# Changes to a nanobody against a Bradymonadales DUF4286 protein

The target is a DUF4286 family protein from Bradymonadales.

Target sequence: MLYTVYIKIDTARCNDWETWMQEVHIPDVLDTGCFAHATLARNPDADTDTRRAYRVVYRALSDEAFDTYQKEHAPQLQKEHTERYEGAFEAWRDVLPVIDGY

Starting nanobody, numbered sequentially along the chain: QVQLVESGGGLVQAGGSLRLSCAASGSISRFSVMGWYRQAPGKERELVAAIFISRGNTYYADSVKGRFTISRDNAKNTVYLQMNSLKPEDTAVYYCAAFDDDREDFYWGQGTQVTVSS

Computed backbone of the complex, before any changes:
Amino acid sequence: MLYTVYIKIDTARCNDWETWMQEVHIPDVLDTGCFAHATLARNPDADTDTRRAYRVVYRALSDEAFDTYQKEHAPQLQKEHTERYEGAFEAWRDVLPVIDGY
Amino acid sequence: QVQLVESGGGLVQAGGSLRLSCAASGSISRFSVMGWYRQAPGKERELVAAIFISRGNTYYADSVKGRFTISRDNAKNTVYLQMNSLKPEDTAVYYCAAFDDDREDFYWGQGTQVTVSS
Repeated sequence: MLYTVYIKIDTARCNDWETWMQEVHIPDVLDTGCFAHATLARNPDADTDTRRAYRVVYRALSDEAFDTYQKEHAPQLQKEHTERYEGAFEAWRDVLPVIDGY
Repeated sequence: QVQLVESGGGLVQAGGSLRLSCAASGSISRFSVMGWYRQAPGKERELVAAIFISRGNTYYADSVKGRFTISRDNAKNTVYLQMNSLKPEDTAVYYCAAFDDDREDFYWGQGTQVTVSS
């Protein structure tokens, strides 16, 4: 299961956001034990005049581990992000089943 | 290429115990996470337990919490699954897996059969 979070963050906040994501938020998500890996990437084609676009791609350990994350961890972790960056971001998500790696 | 070799499977009566081992051909410190998946006939492969190699934190499927314990020995490049209070429902092929950050994918072992008789 690939869980992707697409984020646009105000240009005035993006350097602070990158640091917080790398040092605090992504480590906290991985500490739930539900994901094997995370990749934070720029998505410059989706930039706007006032916001920078990013993706965070998480590899879930299993469908059950992802369900555990969604039920037990995601509300608090998303609340922490929202409280810190309220009004300065927008986000959306998708979930893709993994067929195979090469 | 890393090889993962499982051992310790077998036949055991319900209520019994088994200890699985997974030996890696190289240092396990290169992996973010190692763990055990299982597949019973006619079912999809499911995660059983995982250990994050650097931090040591663990994850357990609800079906095995309190009965199974995952651990590692970095010096031996080995991960263990202690399986206690075994039930017939635990009957499956157990696969060792290790996530390699550079490949962004798992290496898999060959599997070891665990059969729990009632």

All structures and effects described here come from computed predictions of the interface, not from measurements.

## V33F and D101E

Combining V33F in CDR1 with D101E in CDR3 is predicted to diminish binding. In the starting design, V33 rests against target A36 and L61, while D101 hydrogen-bonds to target H37. The variant has no reliable pose. A phenylalanine ring may crowd the valine's space, but the two changes cannot be separated. The starting design remains the current lead.

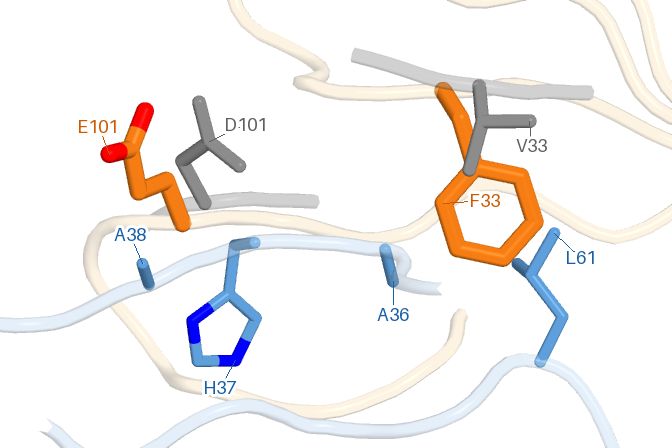
V33F and D101E near target A36, H37 and L61, with old side chains in gray, new ones in orange and target residues in blue. These views use one predicted model apiece and draw its polar contacts as dashes; the text follows the consensus of the predictions, so the two can differ.

## R30S and D101T

With R30S in CDR1 and D101T in CDR3, the nanobody is predicted to bind more tightly. Position 30 makes no lasting target contact before or after. T101 stays against target H37 without the aspartate's hydrogen bond, and binder E104 loses a backbone hydrogen bond to target R59. These contacts do not explain the gain. The variant becomes the current lead.

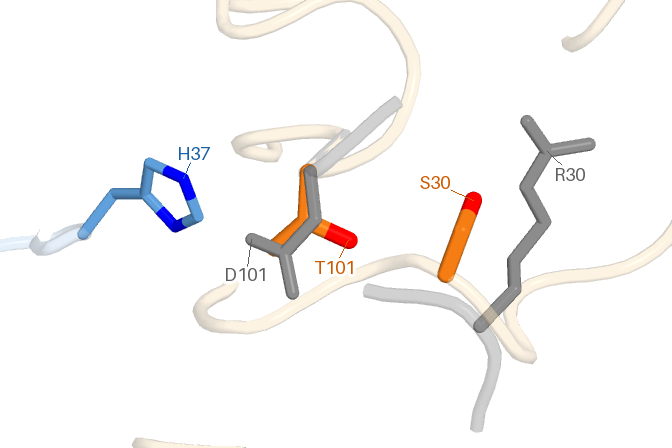
The D101T and R30S variant, with target H37.

## D105L and F106Y

The CDR3 changes D105L and F106Y are expected to reduce affinity. In the current lead, D105 forms a salt bridge with target R59 and lies near the like-charged target D100, while F106 leans on R59. Leucine removes the charge and tyrosine adds a hydroxyl. With no dependable pose, the cause stays open, and neither change is kept.

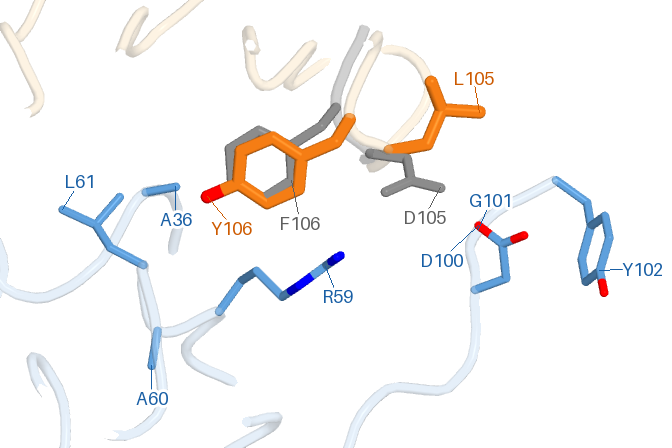
D105L and F106Y with target R59, L61, D100 and G101.

## F99Y

F99Y in CDR3 is predicted to be harmless, though no improvement. Both rings lie against target A36, H37 and R59, although binder E104 loses touch with H37 in the variant. The site seems to tolerate a hydroxyl as long as the aromatic ring stays. The current lead retains F99.

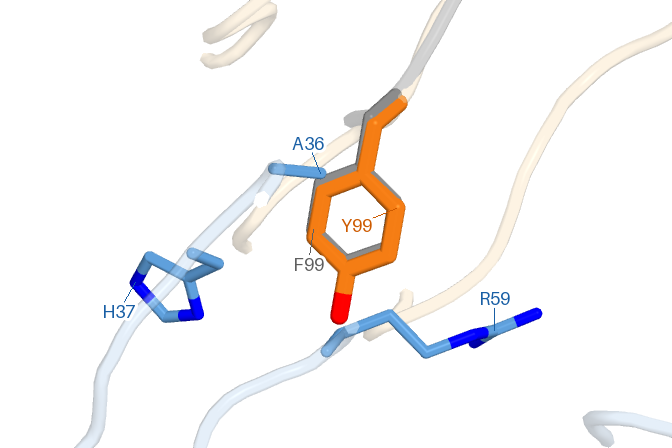
F99Y beside target A36, H37 and R59.

## F99P

By the model, F99P makes the nanobody far less likely to bind. The ring that covers target A36, H37 and R59 is gone, and no clear binding arrangement emerges. Proline offers much less surface and restricts the backbone, so it may also distort CDR3. The change is dropped.

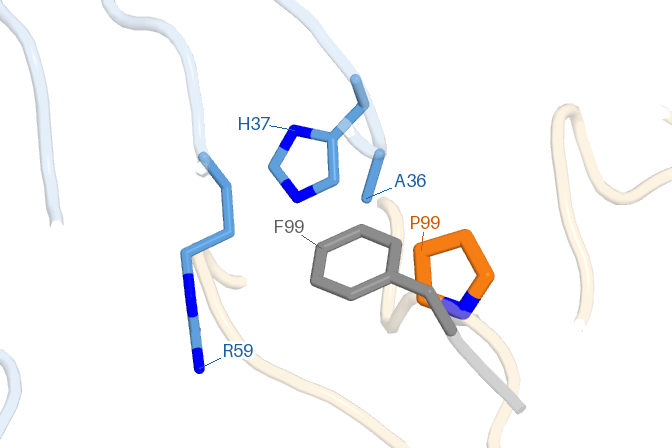
F99P with target A36, H37 and R59.

## S32G and F99I

Together, S32G in CDR1 and F99I in CDR3 are predicted to be very harmful. Glycine lacks the hydroxyl with which S32 bonds to the backbone of target A36. Isoleucine is hydrophobic, but offers no flat face to target A36, H37 and R59. Either loss could explain why the variant cannot be placed reliably, and the current lead stands.

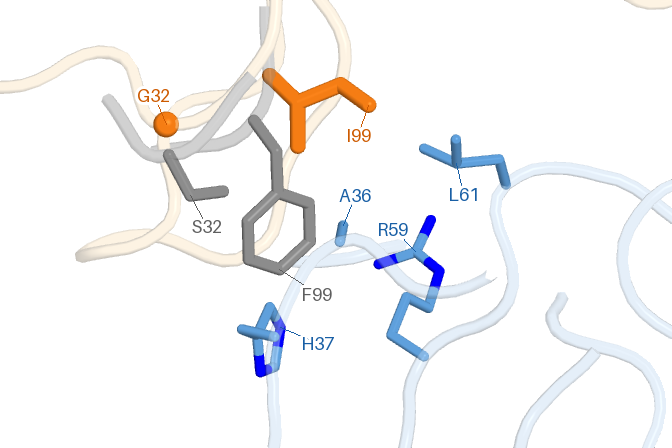
F99I and S32G near target A36, H37, R59 and L61.

## S32E and R55F

A large drop in affinity is expected from S32E paired with R55F in CDR2. Glutamate puts a longer, charged side chain where serine bonds to the backbone of target A36, and phenylalanine cannot form the salt bridge that R55 makes with target D31. Both polar contacts are probably lost, though the new pose is uncertain. Neither change carries forward.

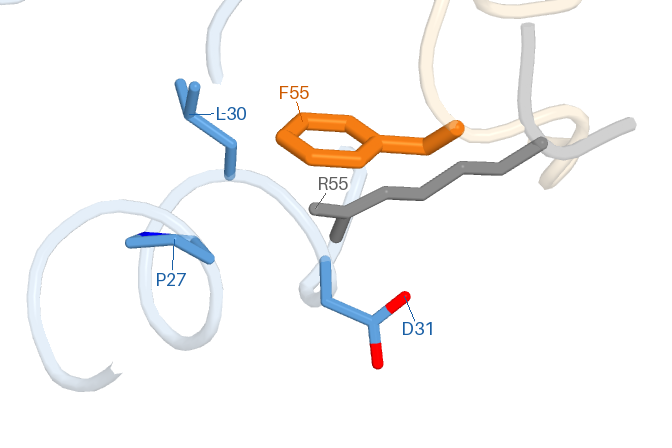
R55F beside target P27, L30 and D31.

## V33T

The V33T variant is predicted to bind more weakly. Valine touches target A36 and L61, whereas the similarly sized threonine touches only A36, suggesting that a hydroxyl is a poor partner for the leucine. Elsewhere, binder F52 gains contact with target A36 and binder F106 with target L61, while binder E104 trades its contact with target H37 for a backbone hydrogen bond to target R59. These shifts apparently do not compensate, and V33 stays.

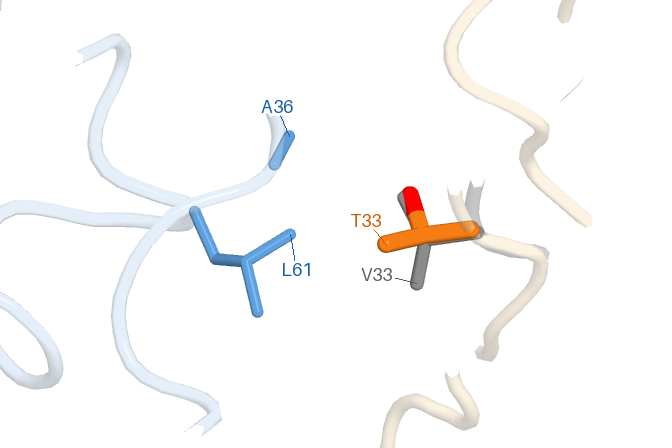
V33T next to target A36 and L61.

## S32L and D105T

S32L with D105T is predicted to diminish binding sharply. Leucine cannot reproduce the serine's hydrogen bond to the backbone of target A36, and its bulk may not fit there. Threonine gives up the salt bridge to target R59. No trustworthy pose shows which matters more, and the variant is set aside.

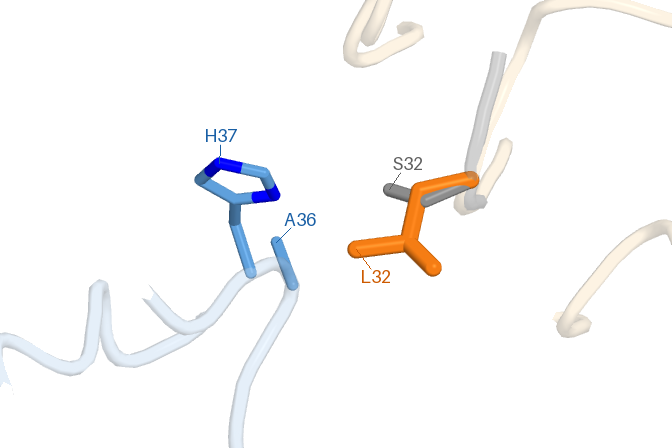
S32L near target A36 and H37, with the variant laid onto the earlier design's pose.

## F106M

On its own, F106M in CDR3 is expected to reduce affinity greatly. F106 lies against target R59, and with methionine the complex has no well-defined pose. A rigid aromatic face can support an arginine side chain, which flexible methionine probably does less well. F106 is retained.

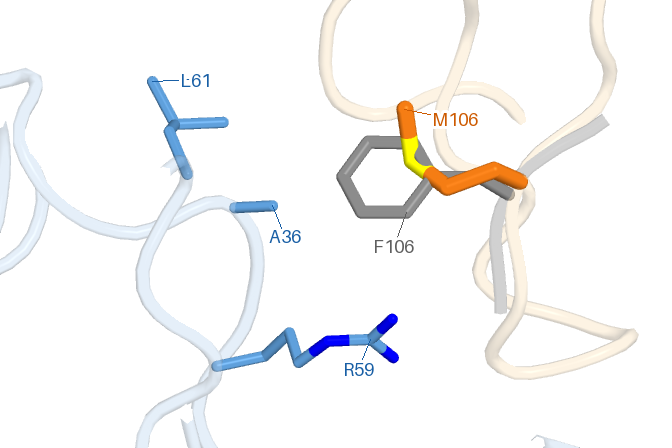
F106M with target A36, R59 and L61.

## V33A

Much weaker binding is predicted for V33A. Alanine lacks the branched tip with which valine reaches target A36 and L61, and the variant's placement is uncertain. Taken with V33T, this suggests that the position needs both enough volume and a nonpolar surface. The current lead keeps valine.

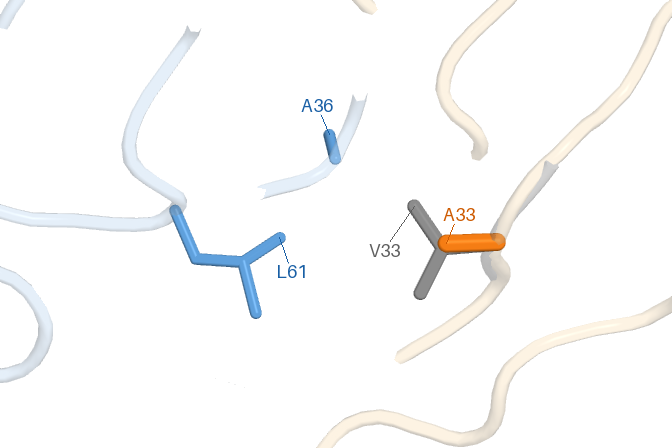
V33A beside target A36 and L61.

## F52E and D105N

A variant carrying F52E in CDR2 and D105N in CDR3 is far less likely to bind, by the model. F52 sits against target G33, F35 and L61, a largely nonpolar patch where burying a charge would probably be costly. Asparagine also removes the charge that pairs with target R59. No reliable pose separates these effects, and both changes are discarded.

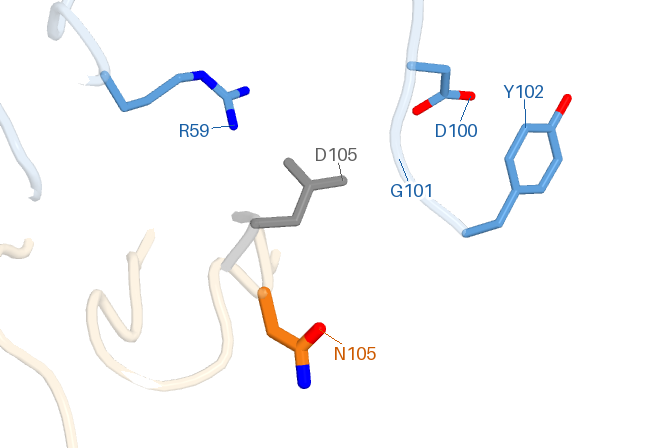
D105N with target R59, D100, G101 and Y102, overlaid on the earlier design's pose.

## N57T and D105H

N57T in CDR2 and D105H in CDR3 are together predicted to boost binding. N57 only grazes target D31 and G33, whereas T57 settles against D31. H105 gives up the salt bridge to target R59, but hydrogen-bonds to target D100 and rests on target G101. Replacing a repulsion from D100 with a hydrogen bond plausibly helps, though neither change is tested alone.

Binder Y59 also gains contact with target C34 and T68. Binder D62 loses its backbone hydrogen bond to target E64 and now lies near the acidic E72 instead, and binder E104 leaves target H37. This variant becomes the current lead.

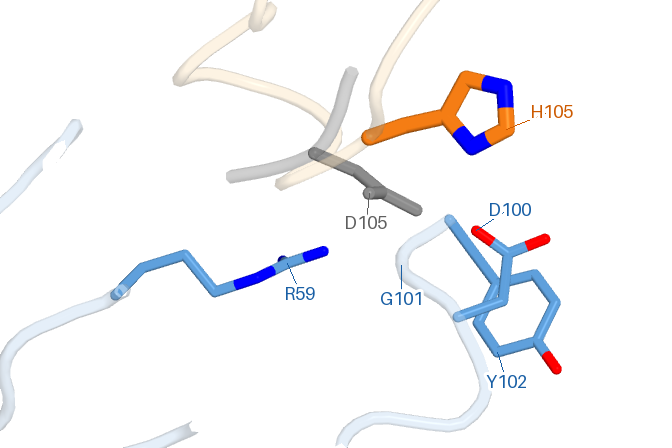
D105H with target R59, D100, G101 and Y102.

## Y59R and F106V

Y59R in CDR2 plus F106V in CDR3 is predicted to be strongly harmful. Binder Y59 spans target G33, C34, A65 and T68 and hydrogen-bonds to T68, while F106 now touches target R59 and L61. A flexible, charged arginine and a short valine probably cannot cover the same surfaces. The pose is unresolved, and the current lead is unchanged.

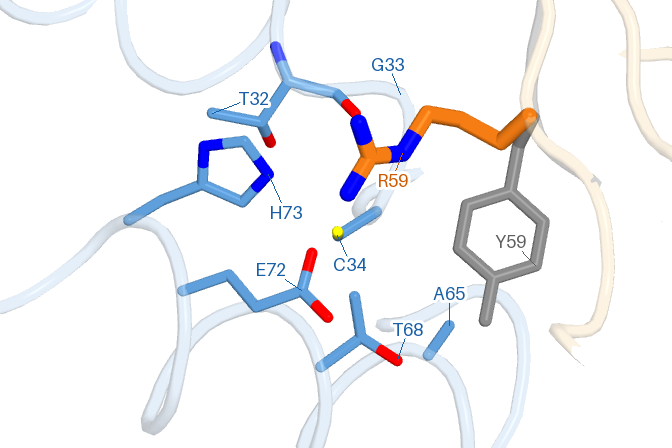
Y59R near target G33, C34, A65 and T68, superimposed on the earlier design's pose.

## F99S and D102E

The CDR3 pair F99S and D102E is expected to reduce affinity severely. Small, polar serine replaces the ring lying on target A36, H37 and R59, while D102 only brushes target Y102. Losing the ring is the likelier cause, but the changes come together and yield no dependable pose. Neither is kept.

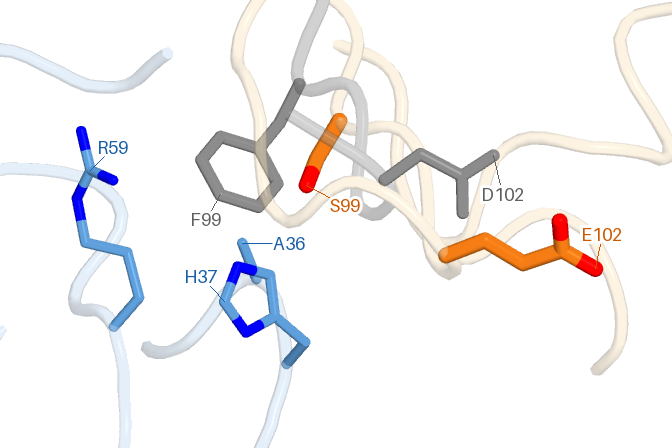
F99S and D102E with target A36, H37 and R59.

## F52A

F52A in CDR2 is expected to enhance affinity. F52 contacts target G33, F35, A36 and L61, whereas alanine makes no lasting target contact. Binder R55 shifts its packing from target D31 to P27, keeping its salt bridge to D31. The contacts do not readily explain the gain. A small, neutral side chain may let the loop settle better without introducing the charge that F52E brings. The variant takes over as the current lead.

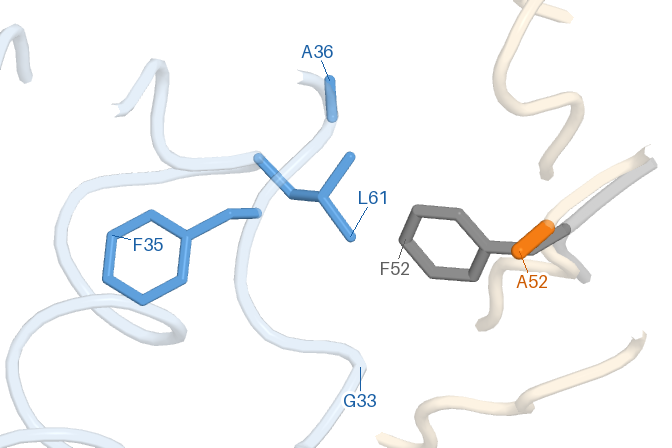
F52A beside target G33, F35, A36 and L61.

## Y59G and F99L

With Y59G and F99L, the nanobody is predicted to bind much more weakly. Glycine removes the side chain that covers target G33, C34, A65 and T68, along with its hydrogen bond to T68. Leucine replaces the ring at target A36, H37 and R59. Either loss may account for the uncertain pose, and both aromatic residues stay.

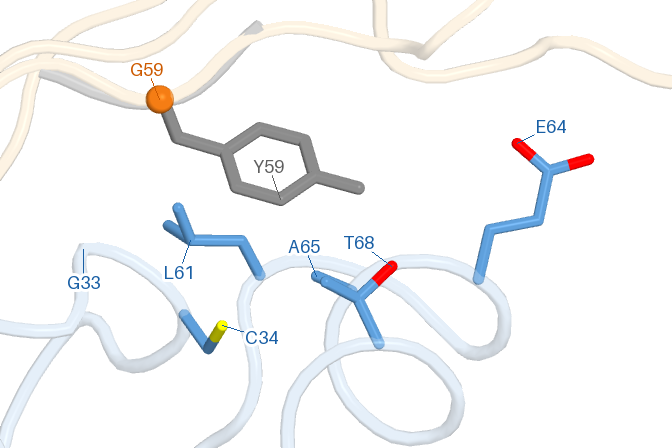
Y59G with target G33, C34, A65 and T68, laid onto the earlier design's pose.

## F99L and R103N

Pairing F99L with R103N in CDR3 is predicted to diminish binding greatly. Alongside the F99 contacts with target A36, H37 and R59, binder R103 lies against target Y102, and their backbones share a hydrogen bond. Asparagine could in principle keep that bond but has less reach for packing. The variant cannot be placed reliably and is dropped, with neither change singled out.

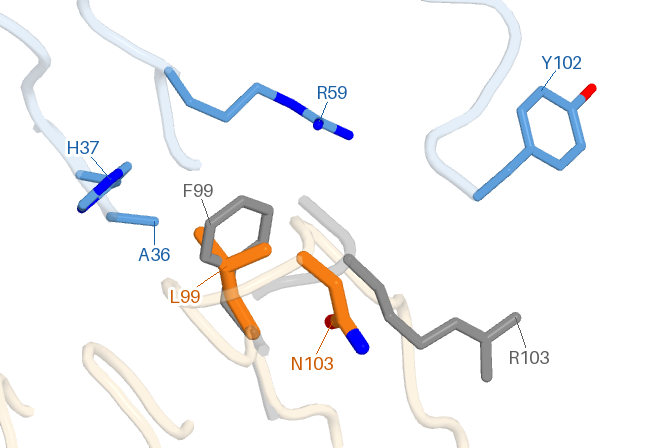
F99L and R103N near target A36, H37, R59 and Y102, overlaid on the earlier design's pose.

## T101S and F106M

By the model, T101S and F106M leave the nanobody much less likely to bind. S101 still touches target H37, but M106 loses the phenylalanine's contacts with target R59 and L61. Binder Y59 also loses its hydrogen bond to target T68. F106M is the probable cause, since it is predicted to be very harmful alone in an earlier lead. Neither change is adopted.

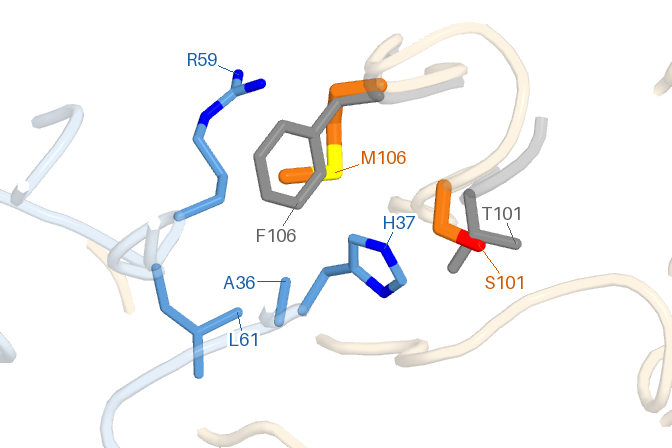
F106M and T101S with target A36, H37, R59 and L61.

## R30S, F52A, N57T, D101T and D105H together

The best design overall carries these five changes. It is predicted to bind much more tightly than the starting nanobody, with moderate confidence in the modelled interface.

Final sequence: QVQLVESGGGLVQAGGSLRLSCAASGSISSFSVMGWYRQAPGKERELVAAIAISRGTTYYADSVKGRFTISRDNAKNTVYLQMNSLKPEDTAVYYCAAFDTDREHFYWGQGTQVTVSS

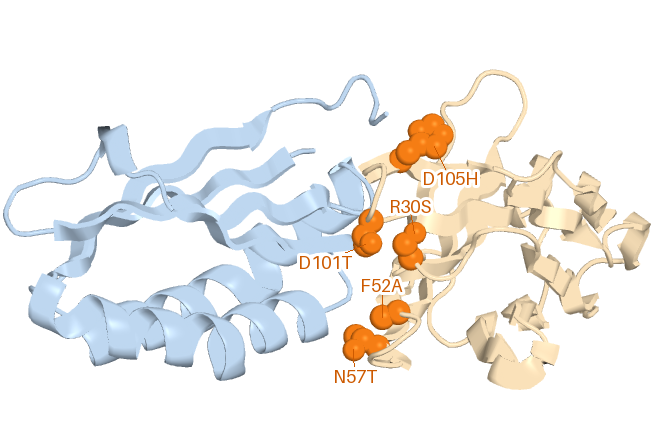
The whole final complex, with the target in pale blue, the binder in pale orange and side chains that differ from the start as orange spheres.

The predictions favor a binder with aromatic rings at positions 99 and 106, covering target A36, H37, R59 and L61. Phenylalanine suits both, and tyrosine is tolerated at 99. Beside them, position 33 does best with nonpolar valine. Binder S32 bonds to the backbone of target A36, and framework Y37 and L47, never varied, engage target L61.

Around this core, the favored design sets R55 and T57 against target D31, Y59 against target T68, T101 against target H37 and R103 against target Y102. It has histidine in place of an acid next to target D100. Support for these choices and for S32 comes only from paired changes, whereas alanine at 52 is predicted to be helpful by itself.

The predictions argue against nonaromatic residues at binder positions 99 and 106, and against a smaller or polar residue at 33. Less directly, they disfavor an acid at 52 and replacing binder S32, R55 or Y59.